Changing a minibinder against an SGNH hydrolase-type esterase domain

Target, from a Didymodactylos carnosus SGNH hydrolase-type esterase domain-containing protein: MKYDTPDVAIEKTANLIREFKLAYPNTKLALTTLPHIRVSGLKPTIDQVNADTDEFNARLSSLADDYIDVIKVRYTDKMLLRDGIHLNSSGTKELTSSMNKYLKRRF

Starting minibinder, 94 residues: SKKKIKIKIKKLDDDDDDDNGAVIAIITITDEDGNTVIIPLIVAANVRGIEQAFKLLAKDLDPNEAEVTVVVAWVPDPKDAEEVVKKVLEDIAS

Predicted complex (target, then binder):
Amino acid sequence: MKYDTPDVAIEKTANLIREFKLAYPNTKLALTTLPHIRVSGLKPTIDQVNADTDEFNARLSSLADDYIDVIKVRYTDKMLLRDGIHLNSSGTKELTSSMNKYLKRRF
Amino acid sequence: SKKKIKIKIKKLDDDDDDDNGAVIAIITITDEDGNTVIIPLIVAANVRGIEQAFKLLAKDLDPNEAEVTVVVAWVPDPKDAEEVVKKVLEDIAS
């Protein structure tokens, strides 16, 4: 993910959602939470990136309302490949399982 | 269950060496009574990928047609998007 501060990232996300809601008022929009990482190819540090991810996820959850659902994906630190960035099979399964539980509840 | 499932998948801008890739799968489920639900599944690594996916969706989807539920899934890297889409679709088809 290109690095934005949590304030900028959530503002961009909220703006996209607002535009989408105007175009598709009869929809429901669901977004998953983000995983931590173990490697940063950029500054800031890994600790800063993961703290910002936690803040982004918390702010995303606060956007939940009648139009927006947030799908909490329960990632653990064992769900990344050795490169510290990509999801391993366990992480991919946690993501897709969370998505499918959400979809089955609605249909 | 005799639901009909139609799936259309499109990759967005994955030829370039930048971070704006996304995958969109448009899932249409029609039940025995003819009721139709449309589920655009967007898998992306950044906000720009979501924006591009929304623009594509706007070309294909009538805002006054059918019940629509959009699911946006974040992945760490755009190359993970195709596998996530495939796994979700396998589960829906089962």
């Amino acid at each position: 993910m290109k690095y934005d501060t949590p304030d900028v990232a959530i503002e961009k996300t909220a703006n996209l959602i607002r535009e989408f809601k105007l175009a598709y008022p009869n929809t429901k929009l669901a977004l998953t939470t983000l995983p931590h990482i173990r490697v940063s190819g950029l500054k800031p540090t890994i600790d800063q990136v993961n703290a910002d991810t936690d803040e982004f996820n918390a702010r995303l959850s606060s956007l939940a309302d009648d139009y927006i659902d947030v799908i909490k994906v329960r990632y653990t630190d064992k769900m990344l490949l050795r490169d510290g960035i990509h999801l391993n099979s366990s992480g991919t399964k946690e993501l897709t399982s969370s998505m499918n539980k959400y979809l089955k509840r609605r249909f | 269950s005799k639901k009909k499932i139609k799936i259309k998948i499109k990759k967005l801008d994955d030829d370039d060496d930048d971070d704006n890739g996304a995958v969109i799968a448009i899932i249409t489920i029609t039940d025995e009574d003819g009721n139709t639900v449309i589920i655009p599944l967007i898998v992306a690594a950044n906000v720009r990928g979501i924006e591009q996916a929304f623009k594509l969706l706007a070309k294909d989807l009538d805002p006054n047609e059918a019940e629509v539920t959009v699911v946006v899934a974040w992945v760490p890297d755009p190359k993970d998007a195709e596998e996530v889409v495939k796994k979700v679709l396998e589960d829906i088809a089962s």

The binder's fourth strand pairs with the target strand spanning K28 to T32. On one side, the binder's first helix meets target L16, F20 and Y24. On the other, its second helix and third strand meet the target helix carrying T96, M99 and L103. All structures and binding outcomes here come from computation, not measurement. Each mutant is built on the reference, the best design so far, and compared with it.

Binder V70 touches target F20 and L29, V72 touches target L31, and both pair with the target strand. Would V70F+V72H likely compromise the binder's hold?

Result: Yes, the predicted hold weakens. Backbone hydrogen bonds from position 70 to target K28 and from 72 to target A30 disappear, suggesting that one or both rings crowd the paired strands.

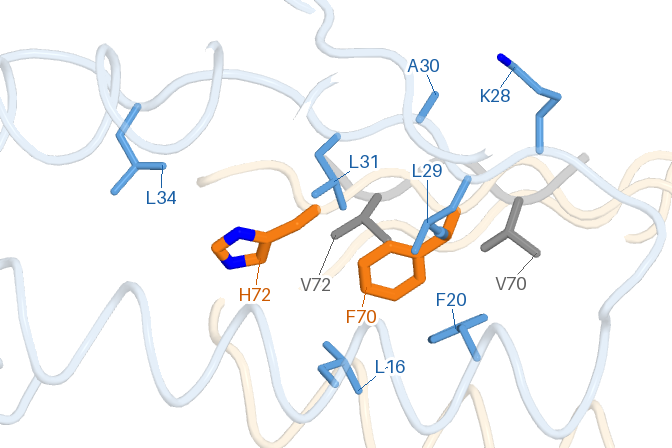
V70F+V72H near target F20 and K28 to L31, with old side chains gray, new ones orange and target residues blue. The close-ups each come from a single predicted structure, whose polar contacts are dashed; the description keeps to bonds found in a majority of the models.

Binder V68 rests on target T27, while E83 grazes target T92. Is V68S+E83L positive, negative or null for affinity?

Result: Null, most likely, so the reference stays. S68 loses the side-chain contact but keeps its backbone bond to target K28, perhaps the more important link. L83 settles against target T92.

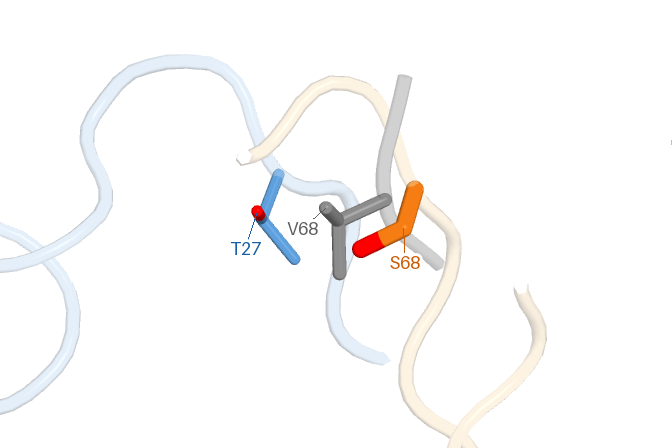
V68S beside target T27.

Binder V37 touches target F107, and V72 lies within the strand pairing. Is V37I+V72Y an upgrade?

Result: No, a predicted downgrade. The binder shifts pose, with I37 reaching target Y102, L103, R106 and F107 while Y72 makes no lasting contact. Both mutants with a ring at 72 fare worse, hinting at limited room there.

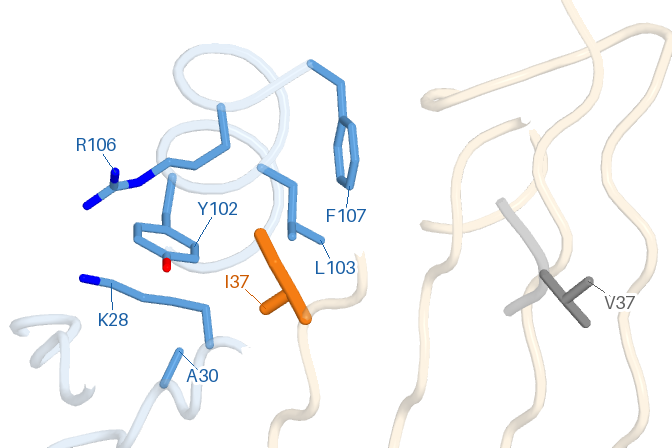
V37I near target Y102, L103, R106 and F107, with the old binder overlaid on the new pose.

Binder E51 lies against target L16, and V71 against target Y102. Does E51F+V71L cost anything in binding?

Result: Yes, predicted binding drops. F51 still meets target L16, and L71 trades target Y102 for A30, M99 and L103. These plausible hydrophobic contacts do not explain the loss.

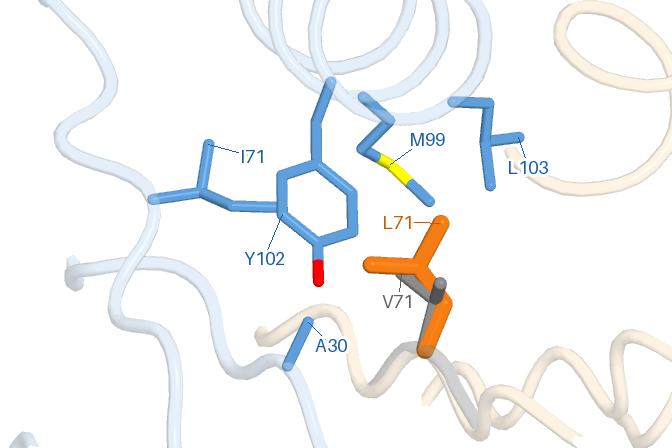
V71L among target A30, M99, Y102 and L103.

Binder A58 only brushes target Y24, and V75 only brushes target L95. How would A58I+V75N change the interaction?

Result: It is expected to weaken it. I58 reaches target A23 and Y24, but N75 makes little contact and neighboring P76 leaves target L87. A polar residue at 75 may unsettle this binder loop.

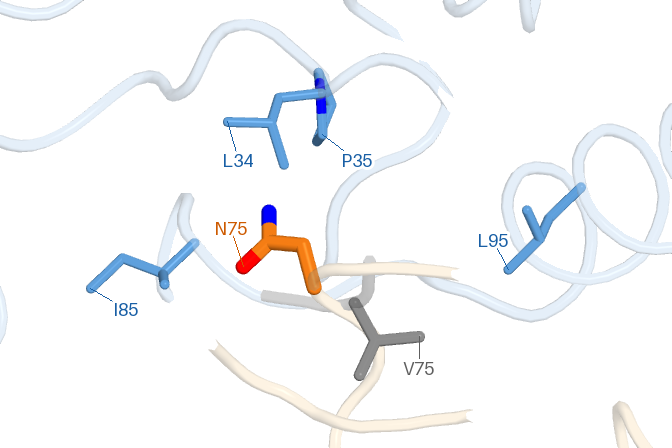
V75N near target L34, P35, I85 and L95.

Binder L57 contacts target F20, and P63 contacts target Y24. Would L57E+P63A likely loosen the hold?

Result: Yes, the predicted hold is far weaker. In a different pose, E57 lies by target T96, S97 and N100, and A63 has no stable partner. Adding charge and removing proline beside the aromatic patch may together dislodge the binder.

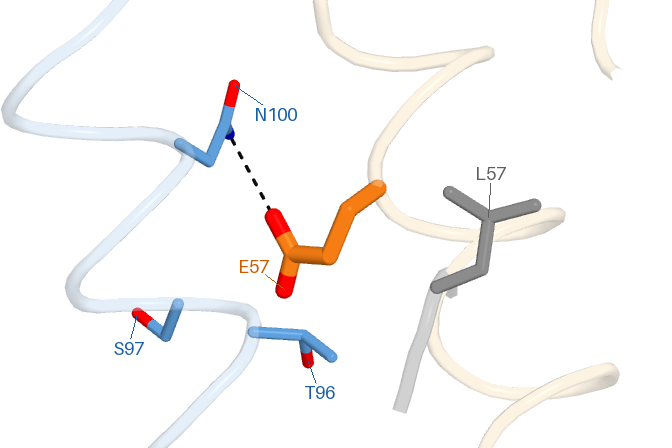
L57E near target T96, S97 and N100, with the old binder overlaid on the new pose.

Binder E51 touches target L16, while V70 sits against target F20 and L29. Is E51W+V70Y positive, negative or null for affinity?

Result: Strongly negative, by prediction, with no reliable placement of the binder. Aromatics at each position have already appeared in weaker mutants, so excess bulk at either could be responsible.

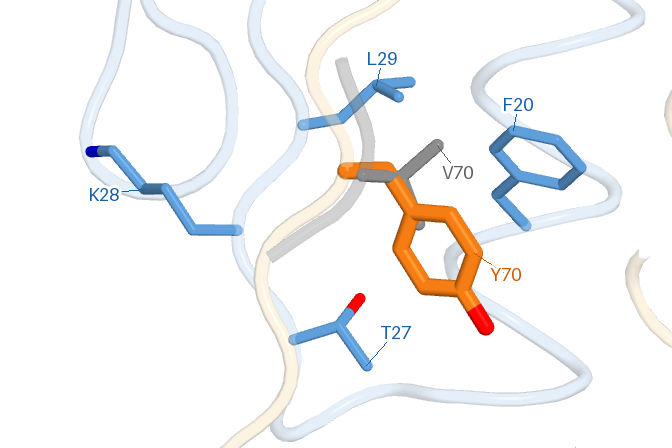
V70Y near target F20, T27, K28 and L29.

Binder D19 grazes target K2, and V88 contacts target T96 and M99. Is D19R+V88F an upgrade?

Result: Yes, a predicted upgrade, and both changes enter the reference. F88 extends to target N100 and L103, while binder D80 gains a hydrogen bond to the backbone of target L87. Since R19 remains peripheral, fuller coverage of the target helix by phenylalanine is the likelier cause.

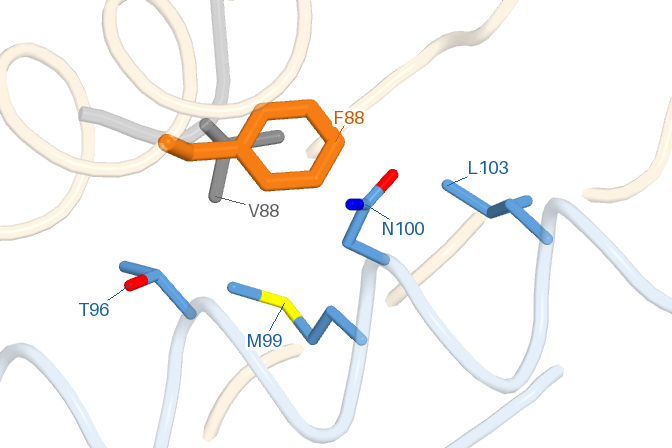
V88F against target T96, M99, N100 and L103.

Binder A58 scarcely reaches target Y24, while P76 rests on target P35, I85 and L87. Does A58M+P76N cost anything in binding?

Result: No, it gains predicted binding and becomes the reference. M58 lies against target F20 and Y24. N76 hydrogen-bonds to the backbone of target H36 and I85, and binder D77 gains a bond to target H86. Flexible methionine suits aromatic faces, and an amide can satisfy exposed loop backbone, so either change may contribute.

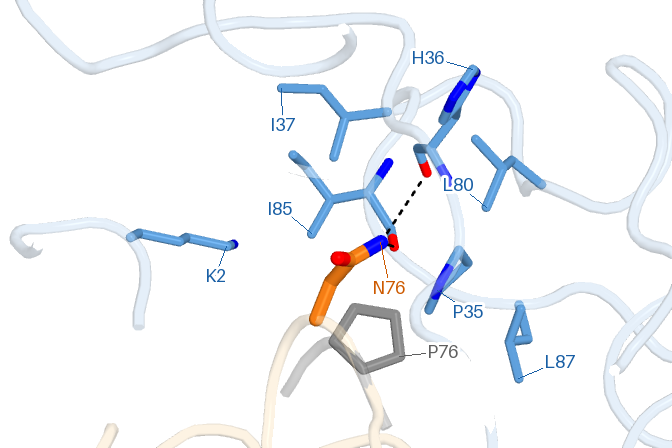
P76N among target P35, H36, I85 and L87.

Binder L61 meets target Y24 through both packing and a backbone hydrogen bond, while D91 now hydrogen-bonds to target T96. How would L61I+D91E change the interaction?

Result: It would weaken it greatly, according to the prediction. I61 loses target Y24, and the longer E91 bonds to target S97 and N100 instead of T96. Either rearrangement could be costly.

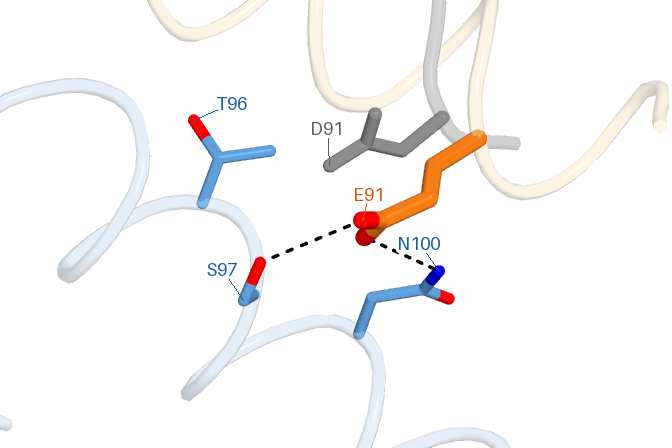
D91E beside target T96, S97 and N100.

Binder V47 touches target K12. Binder W74 hydrogen-bonds with target T32 and packs against L34 and F56. Would V47A+W74Y likely compromise the hold?

Result: Yes, severely in the prediction, which finds no dependable pose. Tyrosine may be unable to reproduce tryptophan's broad packing and hydrogen-bond geometry, though trimming V47 could also matter.

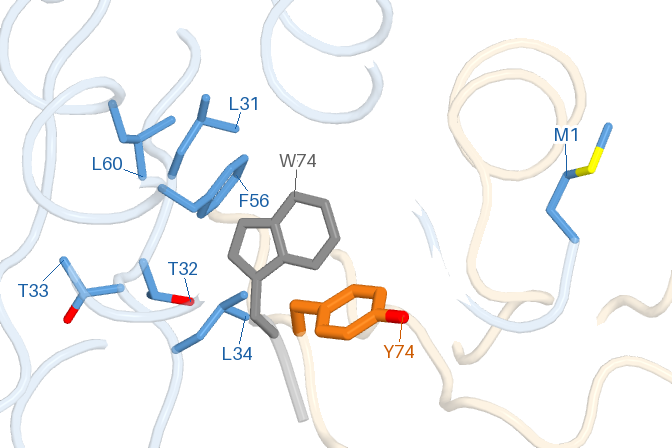
W74Y near target T32, L34 and F56.

Binder A73 touches target L95 and M99, while K87 lies along target T92 and T96. Is A73S+K87M positive, negative or null for affinity?

Result: Very negative, most likely. S73 turns to bond with target T32, and M87 adds target K93. The binder's third strand loses its earlier contacts with target M99, L103 and F107, although other residues pick up the latter two. A hydroxyl in alanine's nonpolar niche may disturb the sheet's seating.

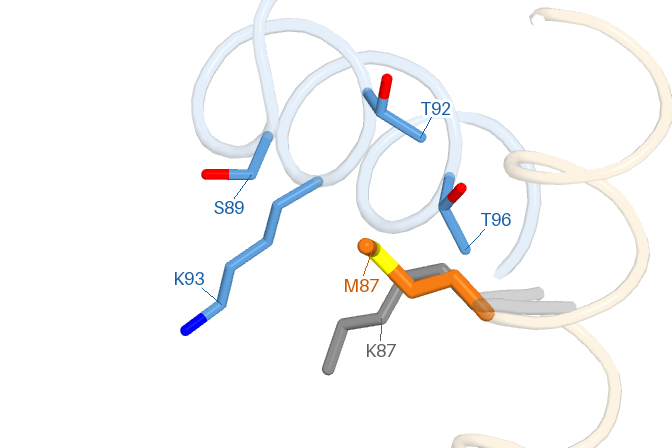
K87M near target T92, K93 and T96.

Binder R19 has no lasting target contact, whereas F54 touches target L16, F20 and L29. Is R19K+F54W an upgrade?

Result: No, a computed downgrade. K19 stays clear of the target. W54 keeps target F20 but exchanges L16 and L29 for Y24, and binder L57 and M58 leave F20. The larger ring probably displaces the helix, which also brings binder E51 near the like-charged target E19.

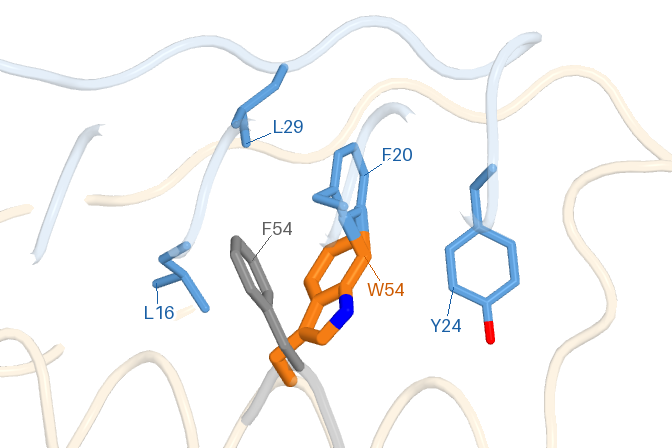
F54W among target L16, F20, Y24 and L29.

Binder L57 touches target F20 and bonds through its backbone to Y24. Binder F88 covers target T96, M99 and L103. Does L57V+F88W cost anything in binding?

Result: Yes, predicted binding is lost in part. W88 keeps those partners and adds a hydrogen bond to target N100, but V57 and binder L61 lose their contacts. Valine's poor helix propensity or tryptophan's bulk may shift the fit.

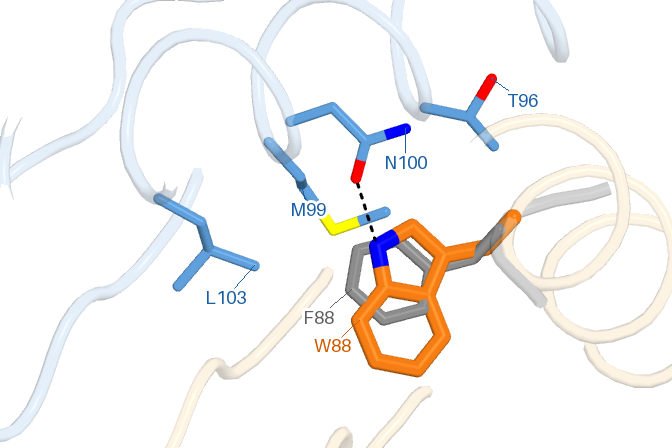
F88W against target T96, M99, N100 and L103.

Binder E83 skims target T92, and D91 bonds to target T96. How would E83K+D91N change the interaction?

Result: It is predicted to weaken it sharply, leaving no trustworthy pose. Removing two acids and adding a lysine may be unfavorable near target K93. Leucine was tolerated at 83, so glutamate itself seems dispensable there.

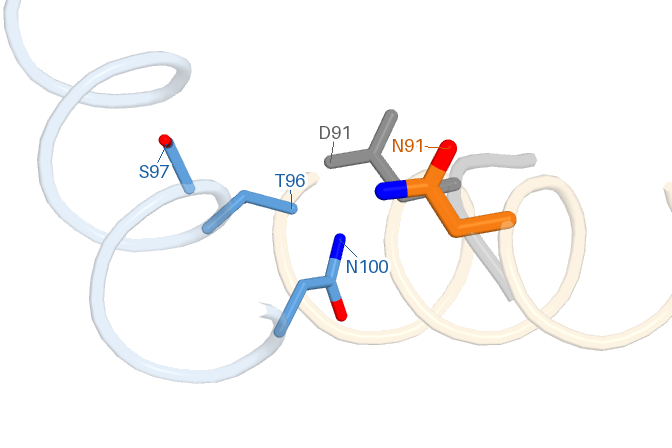
D91N near target T96, S97 and N100.

Binder L61 engages target Y24. Binder D80 touches target H86 and L87 and bonds to the latter's backbone. Would L61M+D80E likely compromise the hold?

Result: Yes, the modelled hold weakens. M61 preserves the contacts with target Y24, and E80 keeps the hydrogen bond but stops packing on target L87. The shorter acid may fit this loop better, though the evidence is thin.

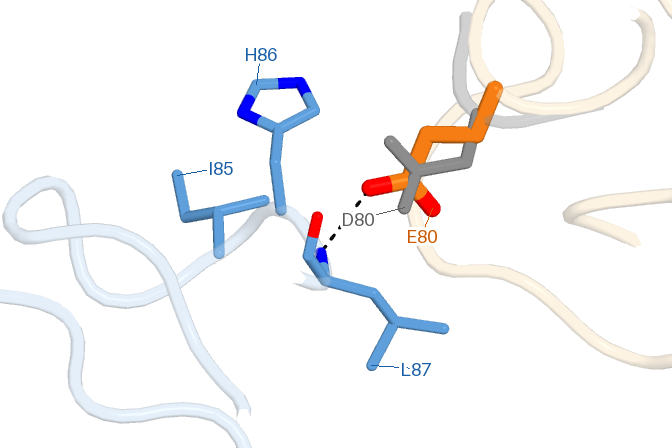
D80E beside target I85, H86 and L87.

Binder L57 and L61 both bond to target Y24, packing against F20 and Y24 respectively. Is L57A+L61F positive, negative or null for affinity?

Result: Null, most likely, and neither change is kept. Both positions lose steady contact, while binder F54 moves toward target Y24 and W74 regains packing on target T32. Such adjustments may compensate. Neither leucine appears indispensable, so their lost contacts alone cannot explain the earlier declines.

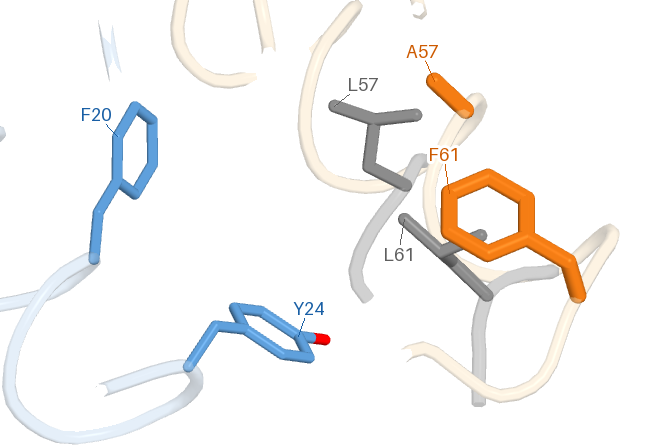
L57A+L61F near target F20 and Y24.

Binder V70 touches target F20 and L29 within the strand pairing, and K87 touches target T92 and T96. Is V70I+K87R an upgrade?

Result: No, a predicted downgrade. I70 keeps valine's contacts, while R87 also approaches the positively charged target K93. Repulsion is plausible, as is subtle crowding at 70.

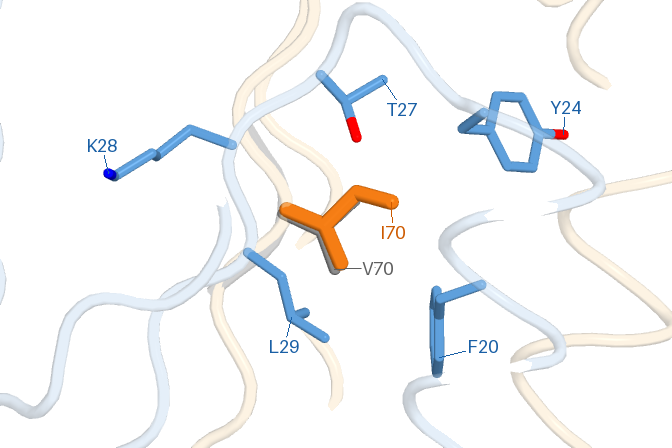
V70I near target F20, K28 and L29.

The best design carries D19R+A58M+P76N+V88F. Its interface is confidently modelled, and its predicted binding is far better than the start's.

Final sequence: SKKKIKIKIKKLDDDDDDRNGAVIAIITITDEDGNTVIIPLIVAANVRGIEQAFKLLMKDLDPNEAEVTVVVAWVNDPKDAEEVVKKFLEDIAS

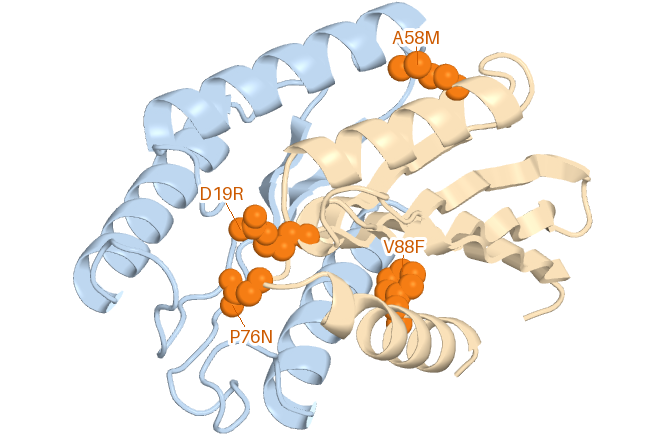
The final complex, with target in pale blue, binder in pale orange and changed side chains as orange spheres.

The predictions favor a binder strand paired with target K28 to T32, carrying compact nonpolar residues at 70 to 73 and tryptophan at 74 against target L34 and F56. They favor phenylalanine at binder 54 and methionine at 58 on the target's F20 patch, and phenylalanine at 88 over target T96, M99 and L103. Hydrophobic binder residues 37, 39 and 41 extend that cover toward target F107. The target loops around H36 and I85 to L87 appear to suit short polar partners, namely binder N76, D77 and D80, while aspartate is favored at binder 91 near target T96.

The predictions discourage rings at binder 51, 70 and 72, tryptophan at 54 or 88, polar residues at 73 or 75, and added positive charge near target K93. Because every mutant combines two changes, each single-position preference remains an inference.